The target is a DUF6841 domain-containing protein from Halobacteria: MDTERAVRKFVHDYGETFSDGDPEAVAANFHEPALLVAESVRTLETRDAVEDIFAAILDSLAERGYAYSEAEAVDVEVVADDRARGRVRWVRYTADDEVLERLVTTHVFRRTGDGWKMVVLLPHD

The starting nanobody was: EVQLVESGGGVVQPGGSLRLSCAASGFLSPVDDVYWYRQAAGIERELIAAIRFMGGIKYVDSVKGRFTISRDNSENTMYLQMNSLRAEDTGLYYCATGKYGGSAEDPDYWGQGTLVTVSS

This is the structural model for those sequences.
Amino acid sequence: MDTERAVRKFVHDYGETFSDGDPEAVAANFHEPALLVAESVRTLETRDAVEDIFAAILDSLAERGYAYSEAEAVDVEVVADDRARGRVRWVRYTADDEVLERLVTTHVFRRTGDGWKMVVLLPHD
Amino acid sequence: EVQLVESGGGVVQPGGSLRLSCAASGFLSPVDDVYWYRQAAGIERELIAAIRFMGGIKYVDSVKGRFTISRDNSENTMYLQMNSLRAEDTGLYYCATGKYGGSAEDPDYWGQGTLVTVSS
Repeated sequence: MDTERAVRKFVHDYGETFSDGDPEAVAANFHEPALLVAESVRTLETRDAVEDIFAAILDSLAERGYAYSEAEAVDVEVVADDRARGRVRWVRYTADDEVLERLVTTHVFRRTGDGWKMVVLLPHD
Repeated sequence: EVQLVESGGGVVQPGGSLRLSCAASGFLSPVDDVYWYRQAAGIERELIAAIRFMGGIKYVDSVKGRFTISRDNSENTMYLQMNSLRAEDTGLYYCATGKYGGSAEDPDYWGQGTLVTVSS
């Protein structure tokens, strides 16, 4: 499987994991350390720190009827055999297939001995 | 649950500055949204500034360029720097927070408010 296809598969598998709603499983897709780039930059030193972030996100989404995500668009640029960047347009749905919210995330990906990981998470709209 | 306590309000002349602080107790995730509202006498609270995890920083037009919202996650504290204050800025100022993805019109937690009086 070429690198671009592997990263696209990783993104889609991550979306399925996120849809399952388990913050620990979501956090396993992240590098140690990872960066959260939002209104400020925060270093997430451990997967536990990532898990806390996604526990908050998933708890709020569940209260608003979240059921699953789909990647509407995935733009991947391979920069080396073990590094890529991506931009993903997500749609989050309720169980009745109604759009709950849309977001865009930008990522840096790195392949490790444990598989592909997200090093940078940059959410935007 | 989160408890919010504002401070830094007071009396100031037009053109002056104040810095409001809002200390959060309890757990407040970096992904939670933070807001400042104000309420003049006889008027409903209005949102004046927000930091949203997804949407970034936004202000109402009446305070743009004069007010700056900021957040210090390491101290679990939010701030509102208010410069070039005007008489119409007089009111109770509330900080508020909301869980990720929530409506700015329906924050989950509110402070008790701190009074700002701008008088000539």

The site combined a helical face (target I53, A56, I57, S60, L61, E63, R64) with strands and loops (target L36, A38, E39, R42, R92, E101, L103, P123 to D125). Numbering is sequential along each chain, not an antibody scheme.

All structures and binding outcomes here were computed, not measured. Every edit was to the nanobody, and each mutant was compared with its parent, the best design at that point.

## Mutant 1: CDR1 and CDR3

Binder V31 lay against target I53 and I57, K99 formed a salt bridge with target E63, and G102 had no steady partner. Y100 contacted target I57, S60 and L61 and hydrogen-bonded to target R92 and E101. Consider V31→L/K99→R/Y100→F/G102→A, which was predicted to worsen binding greatly. No reliable pose emerged to show why.

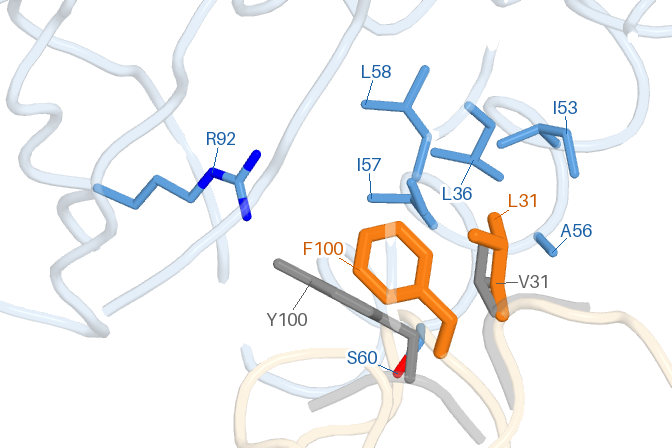
Y100→F and V31→L overlaid on the parent's pose, with old side chains gray, new ones orange, and target residues including I53, I57 and R92 blue. The close-ups each come from a single predicted structure, whose polar contacts are dashed; the text counts only contacts that most of the models share.

## Mutant 2: positions 55 and 100

G55→R/Y100→M replaced the same tyrosine and a glycine that grazed target D125. Predicted binding was far lower, with no dependable pose. Methionine cannot make tyrosine's hydroxyl hydrogen bonds, which may have mattered in this parent.

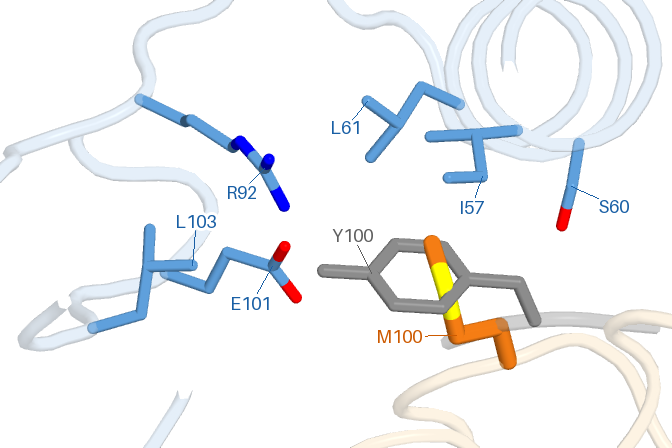
Y100→M beside target I57, L61, R92 and E101.

## Mutant 3: position 31

V31→L alone enlarged the side chain facing target I53 and I57. The modelled interface was plausibly far less stable, and the nanobody could not be placed confidently. Leucine probably fit poorly against the helix, which could be enough to explain mutant 1.

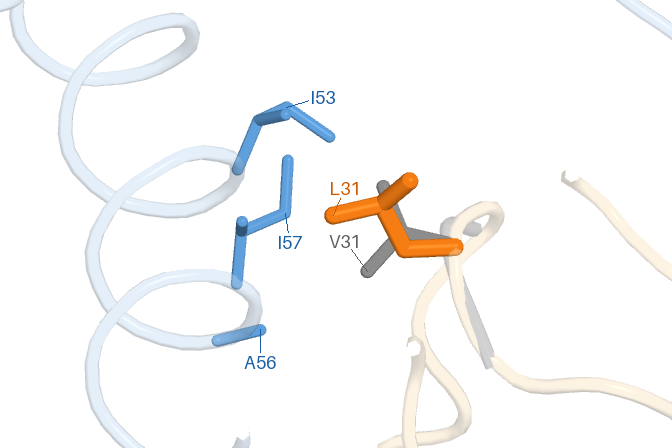
V31→L on the parent's pose, with target I53, A56 and I57.

## Mutant 4: position 30

Binder P30 rested on target R42 and I53. P30→I tended to leave predicted binding alone and was not kept. Isoleucine touched the same pair, so either nonpolar side chain seemed adequate.

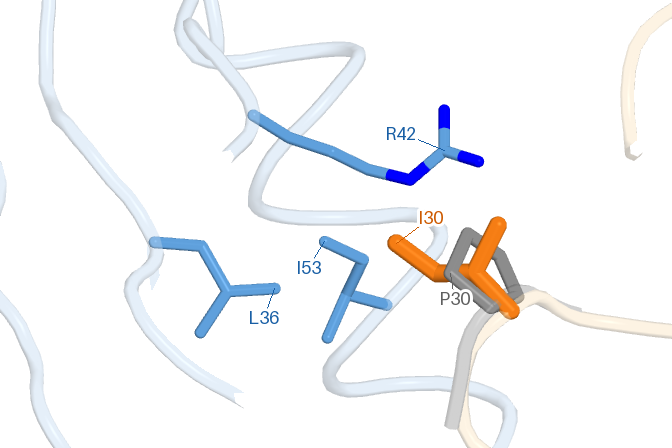
P30→I beside target L36, R42 and I53.

## Mutant 5: positions 33 and 56

Neither binder D33 nor G56 had a consistent target contact. For D33→N/G56→P, computed binding was lower. P56 reached target D125 and V31 gained target A56, but F53 lost target A38 and P123, and M54 lost target L103. Proline may have bent CDR2 out of position.

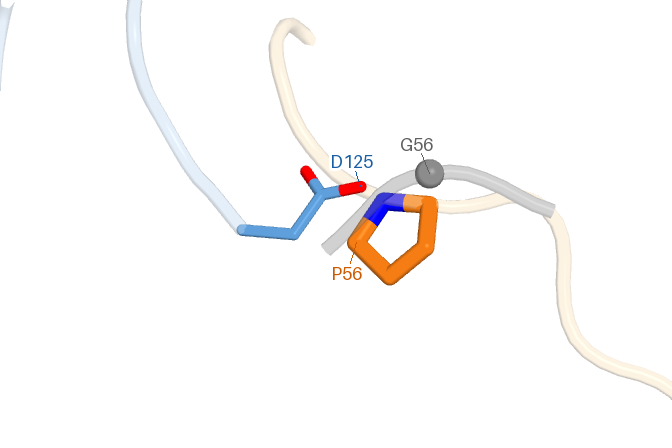
G56→P beside target D125.

## Mutant 6: positions 29 and 54

Binder S29 only brushed target A56, while M54 covered target L103, P123 and H124. The modelled interface after S29→N/M54→V was plausibly more stable, and this became the parent.

N29 settled against target A56 and hydrogen-bonded to the backbone of target D52. V54 traded target P123 for D125, and framework R71 met target E39. The asparagine amide may have anchored CDR1, though neither edit was tested alone.

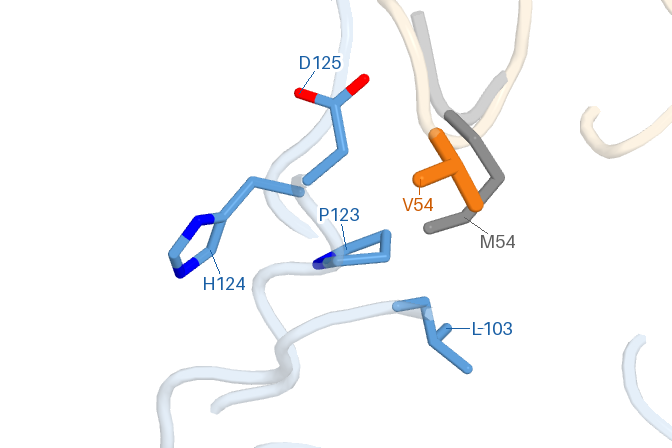
M54→V beside target L103, P123, H124 and D125.

## Mutant 7: positions 29 and 31

Consider N29→S/V31→I, which removed that amide and enlarged the valine on target I53 and I57. It tended to worsen predicted binding. The hydrogen bond to target D52 disappeared, although I31 added target A56 and K99 paired with target D59. Either the shorter serine or crowding at position 31 could have been responsible.

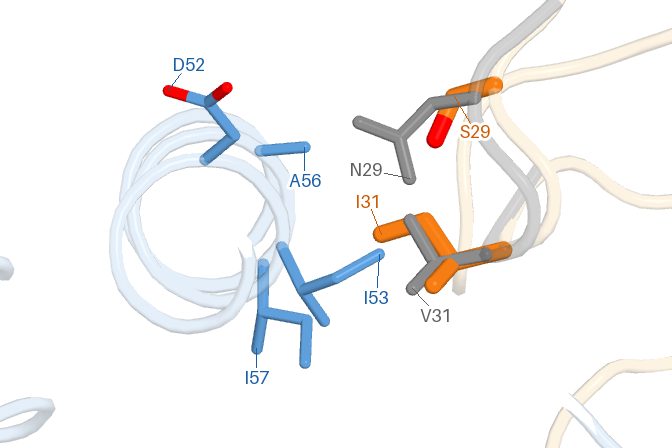
V31→I and N29→S beside target D52, I53, A56 and I57.

## Mutant 8: all three loops

P30→I/R52→A/G55→R/Y100→M combined mutants 2 and 4 with the removal of an arginine that had no steady target contact. Binder Y100 still had its hydrogen bonds to target R92 and E101 going in. Predicted binding was higher, and all four edits were carried forward.

M100 lay on target I57 and L61, with backbone hydrogen bonds to target S60 and R64. I30 kept target I53, while A52 and R55 only skimmed the target. Binder D32 gained a hydrogen bond to target S60, V31 reached target A56, and N29 moved its hydrogen bond to that alanine's backbone.

G55→R/Y100→M had fared badly before, so its effect apparently depended on the surrounding sequence. Trimming R52 may have let the loops settle, but that edit was never isolated.

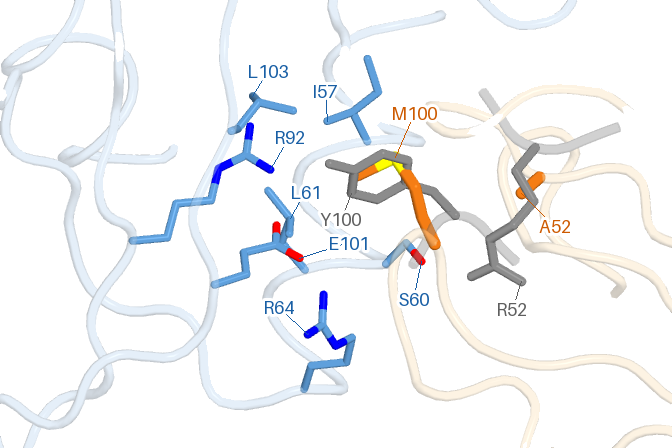
Y100→M and R52→A, with target I57, S60, L61 and R64.

## Mutant 9: position 53

Binder F53 touched target A38, E39 and I57, with a backbone-to-backbone hydrogen bond to the glutamate. After F53→W, the computed interface was plausibly less stable. Tryptophan kept all of this and added target L36, R42 and I53, so the contacts do not explain the decline.

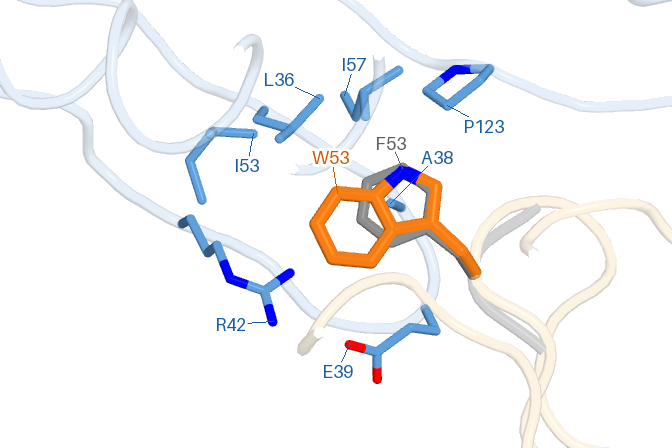
F53→W beside target L36, A38, E39, R42 and I57.

## Mutant 10: position 29

N29→W replaced the asparagine bonded to the backbone of target A56. It was predicted to worsen binding sharply and gave no convincing pose. A bulky indole probably could not substitute for a small amide so near the helix.

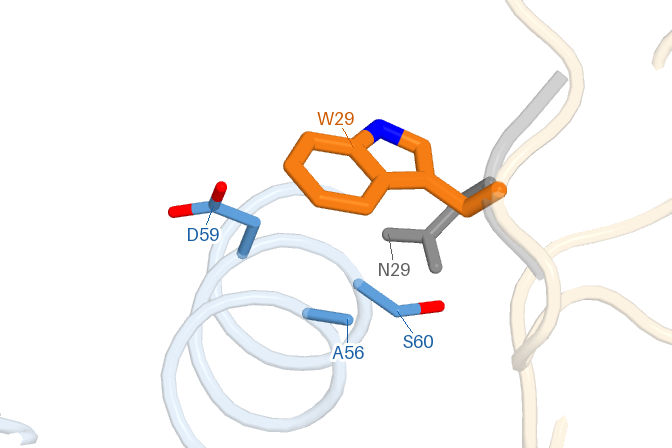
N29→W on the parent's pose, with target A56, D59 and S60.

## Mutant 11: position 100

Binder M100 sat against target I57 and L61. For M100→F, expected binding was much lower. Phenylalanine kept the local contacts, but I30 lost target I53, and F53 lost target I57 and its hydrogen bond to target E39. In this parent, the rigid ring may have nudged the other loops away.

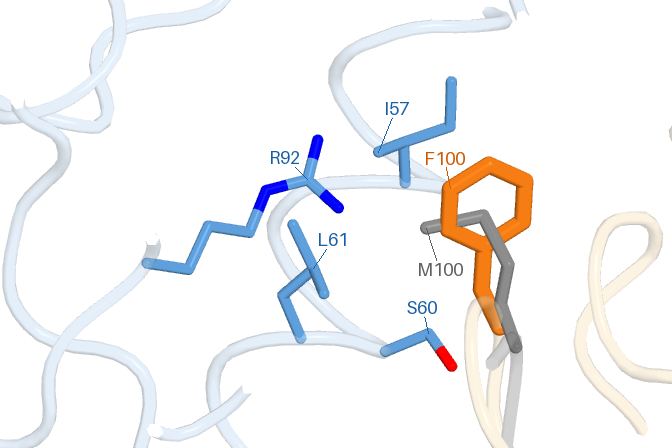
M100→F beside target I57, S60, L61 and R92.

## Mutant 12: positions 32 and 53

Binder D32 hydrogen-bonded to target S60, and F53 spanned target A38, E39 and I57. The modelled interface after D32→Q/F53→N was plausibly much less stable, with no trustworthy pose. Putting a small polar group on a largely nonpolar patch was a likely cost, though glutamine may have contributed.

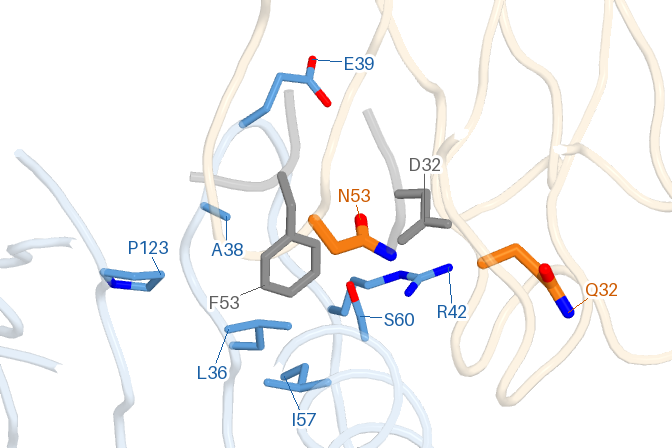
F53→N and D32→Q, with target A38, E39, I57 and S60.

## Mutant 13: positions 29, 30, 56 and 99

Binder N29 and I30 held target A56 and I53 respectively, G56 grazed target E39, and K99 lay along target E63 and R64. Consider N29→M/I30→E/G56→R/K99→E, which greatly worsened predicted binding. No clear pose remained. Glutamate probably suited neither the nonpolar target I53 nor the acidic target E63.

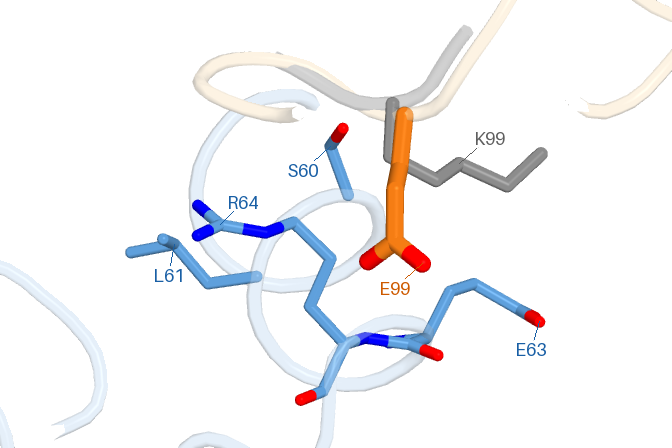
K99→E on the parent's pose, with target E63 and R64.

## Mutant 14: positions 100 and 102

Binder M100 contacted target I57 and L61, and G102 just reached target R64. For M100→I/G102→W, computed binding was far lower. I100 kept the helix contacts and W102 spread over target E101, L103, H124 and D125. However, binder I30, F53 and V54 lost target I53, I57 and L103 respectively, suggesting that the altered CDR3 displaced existing hydrophobic packing.

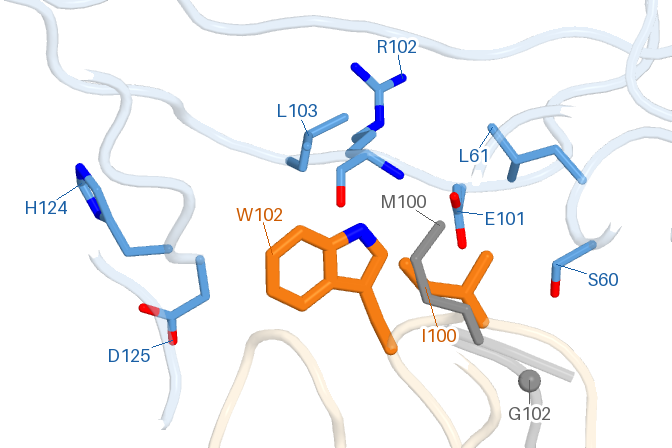
M100→I and G102→W, with target L61, E101, L103 and H124.

## Mutant 15: positions 29, 32, 55 and 102

N29→R/D32→E/R55→K/G102→R changed the residues hydrogen-bonded to target A56 and S60, plus two peripheral ones. The predicted interface was plausibly far less stable.

The pose shifted, with R29, E32 and R102 forming salt bridges to target D52, R42 and E63 respectively. I30 lost target I53, and both V31 and F53 lost target I57. The charge pairs apparently could not repay that loss.

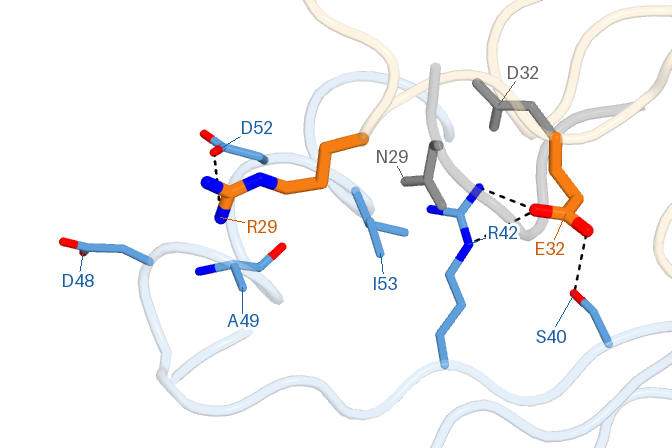
N29→R and D32→E, with the parent overlaid on the new pose beside target S40, R42, A49 and D52.

## Mutant 16: position 54

Binder V54 touched target L103, P123 and H124. V54→I tended to improve predicted binding and was kept. Isoleucine retained only target H124, so the contacts leave this gain unexplained.

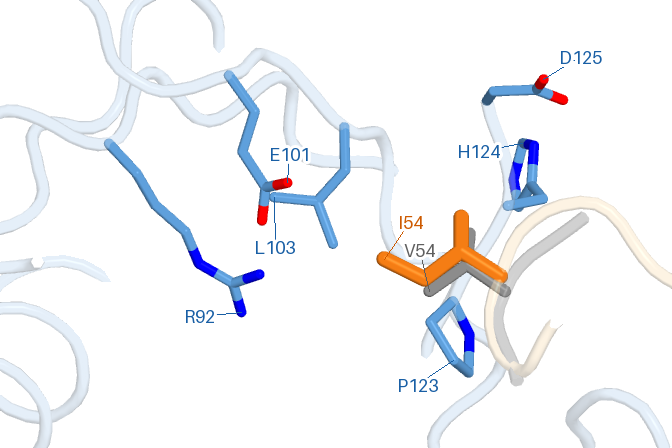
V54→I beside target L103, P123 and H124.

## Mutant 17: CDR1 and CDR2

Binder V31 and D32 engaged the target helix, A52 brushed target E39, and I54 met target H124. For V31→H/D32→H/A52→Q/I54→H, predicted binding was much lower, and no pose was reliable. Larger, more polar groups at positions 31 and 54 were plausible causes, though the edits cannot be separated.

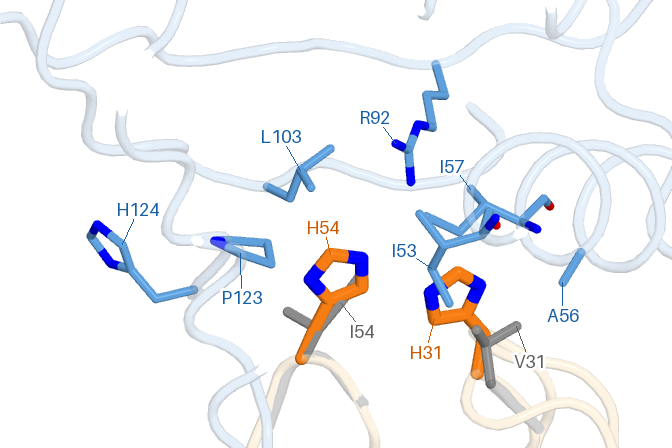
I54→H and V31→H on the parent's pose, with target I53, I57, L103 and H124.

## What this target wants

Mutant 16 was the best design, with a confidently modelled interface and far better predicted binding than the start. It carried S29→N/P30→I/R52→A/M54→I/G55→R/Y100→M: EVQLVESGGGVVQPGGSLRLSCAASGFLNIVDDVYWYRQAAGIERELIAAIAFIRGIKYVDSVKGRFTISRDNSENTMYLQMNSLRAEDTGLYYCATGKMGGSAEDPDYWGQGTLVTVSS

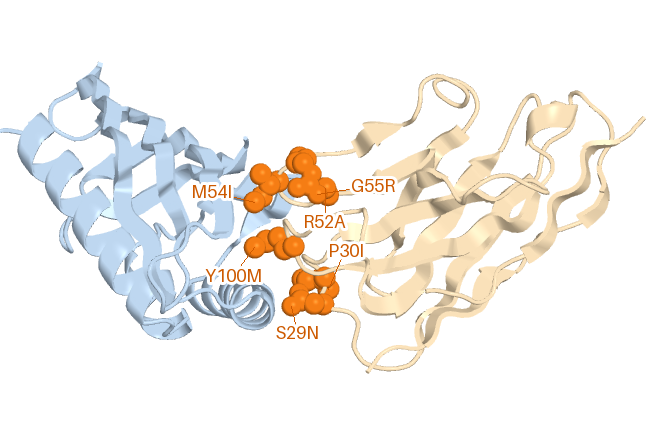
The final complex, with the target pale blue, the binder pale orange and side chains that differ from the start as orange spheres.

The predictions favor closely fitted nonpolar cover for target I53, I57 and L61: isoleucine or proline at binder position 30, valine at 31, phenylalanine at 53 and, alongside the other retained edits, methionine at 100. Around that core they favor binder N29 and D32 hydrogen-bonding to the helix, K99 beside target E63, and isoleucine over valine at 54.

They disfavor extra bulk at binder positions 29, 31 and 53, phenylalanine at 100, and combinations that gain salt bridges or new surface at the expense of packing on target I53 and I57.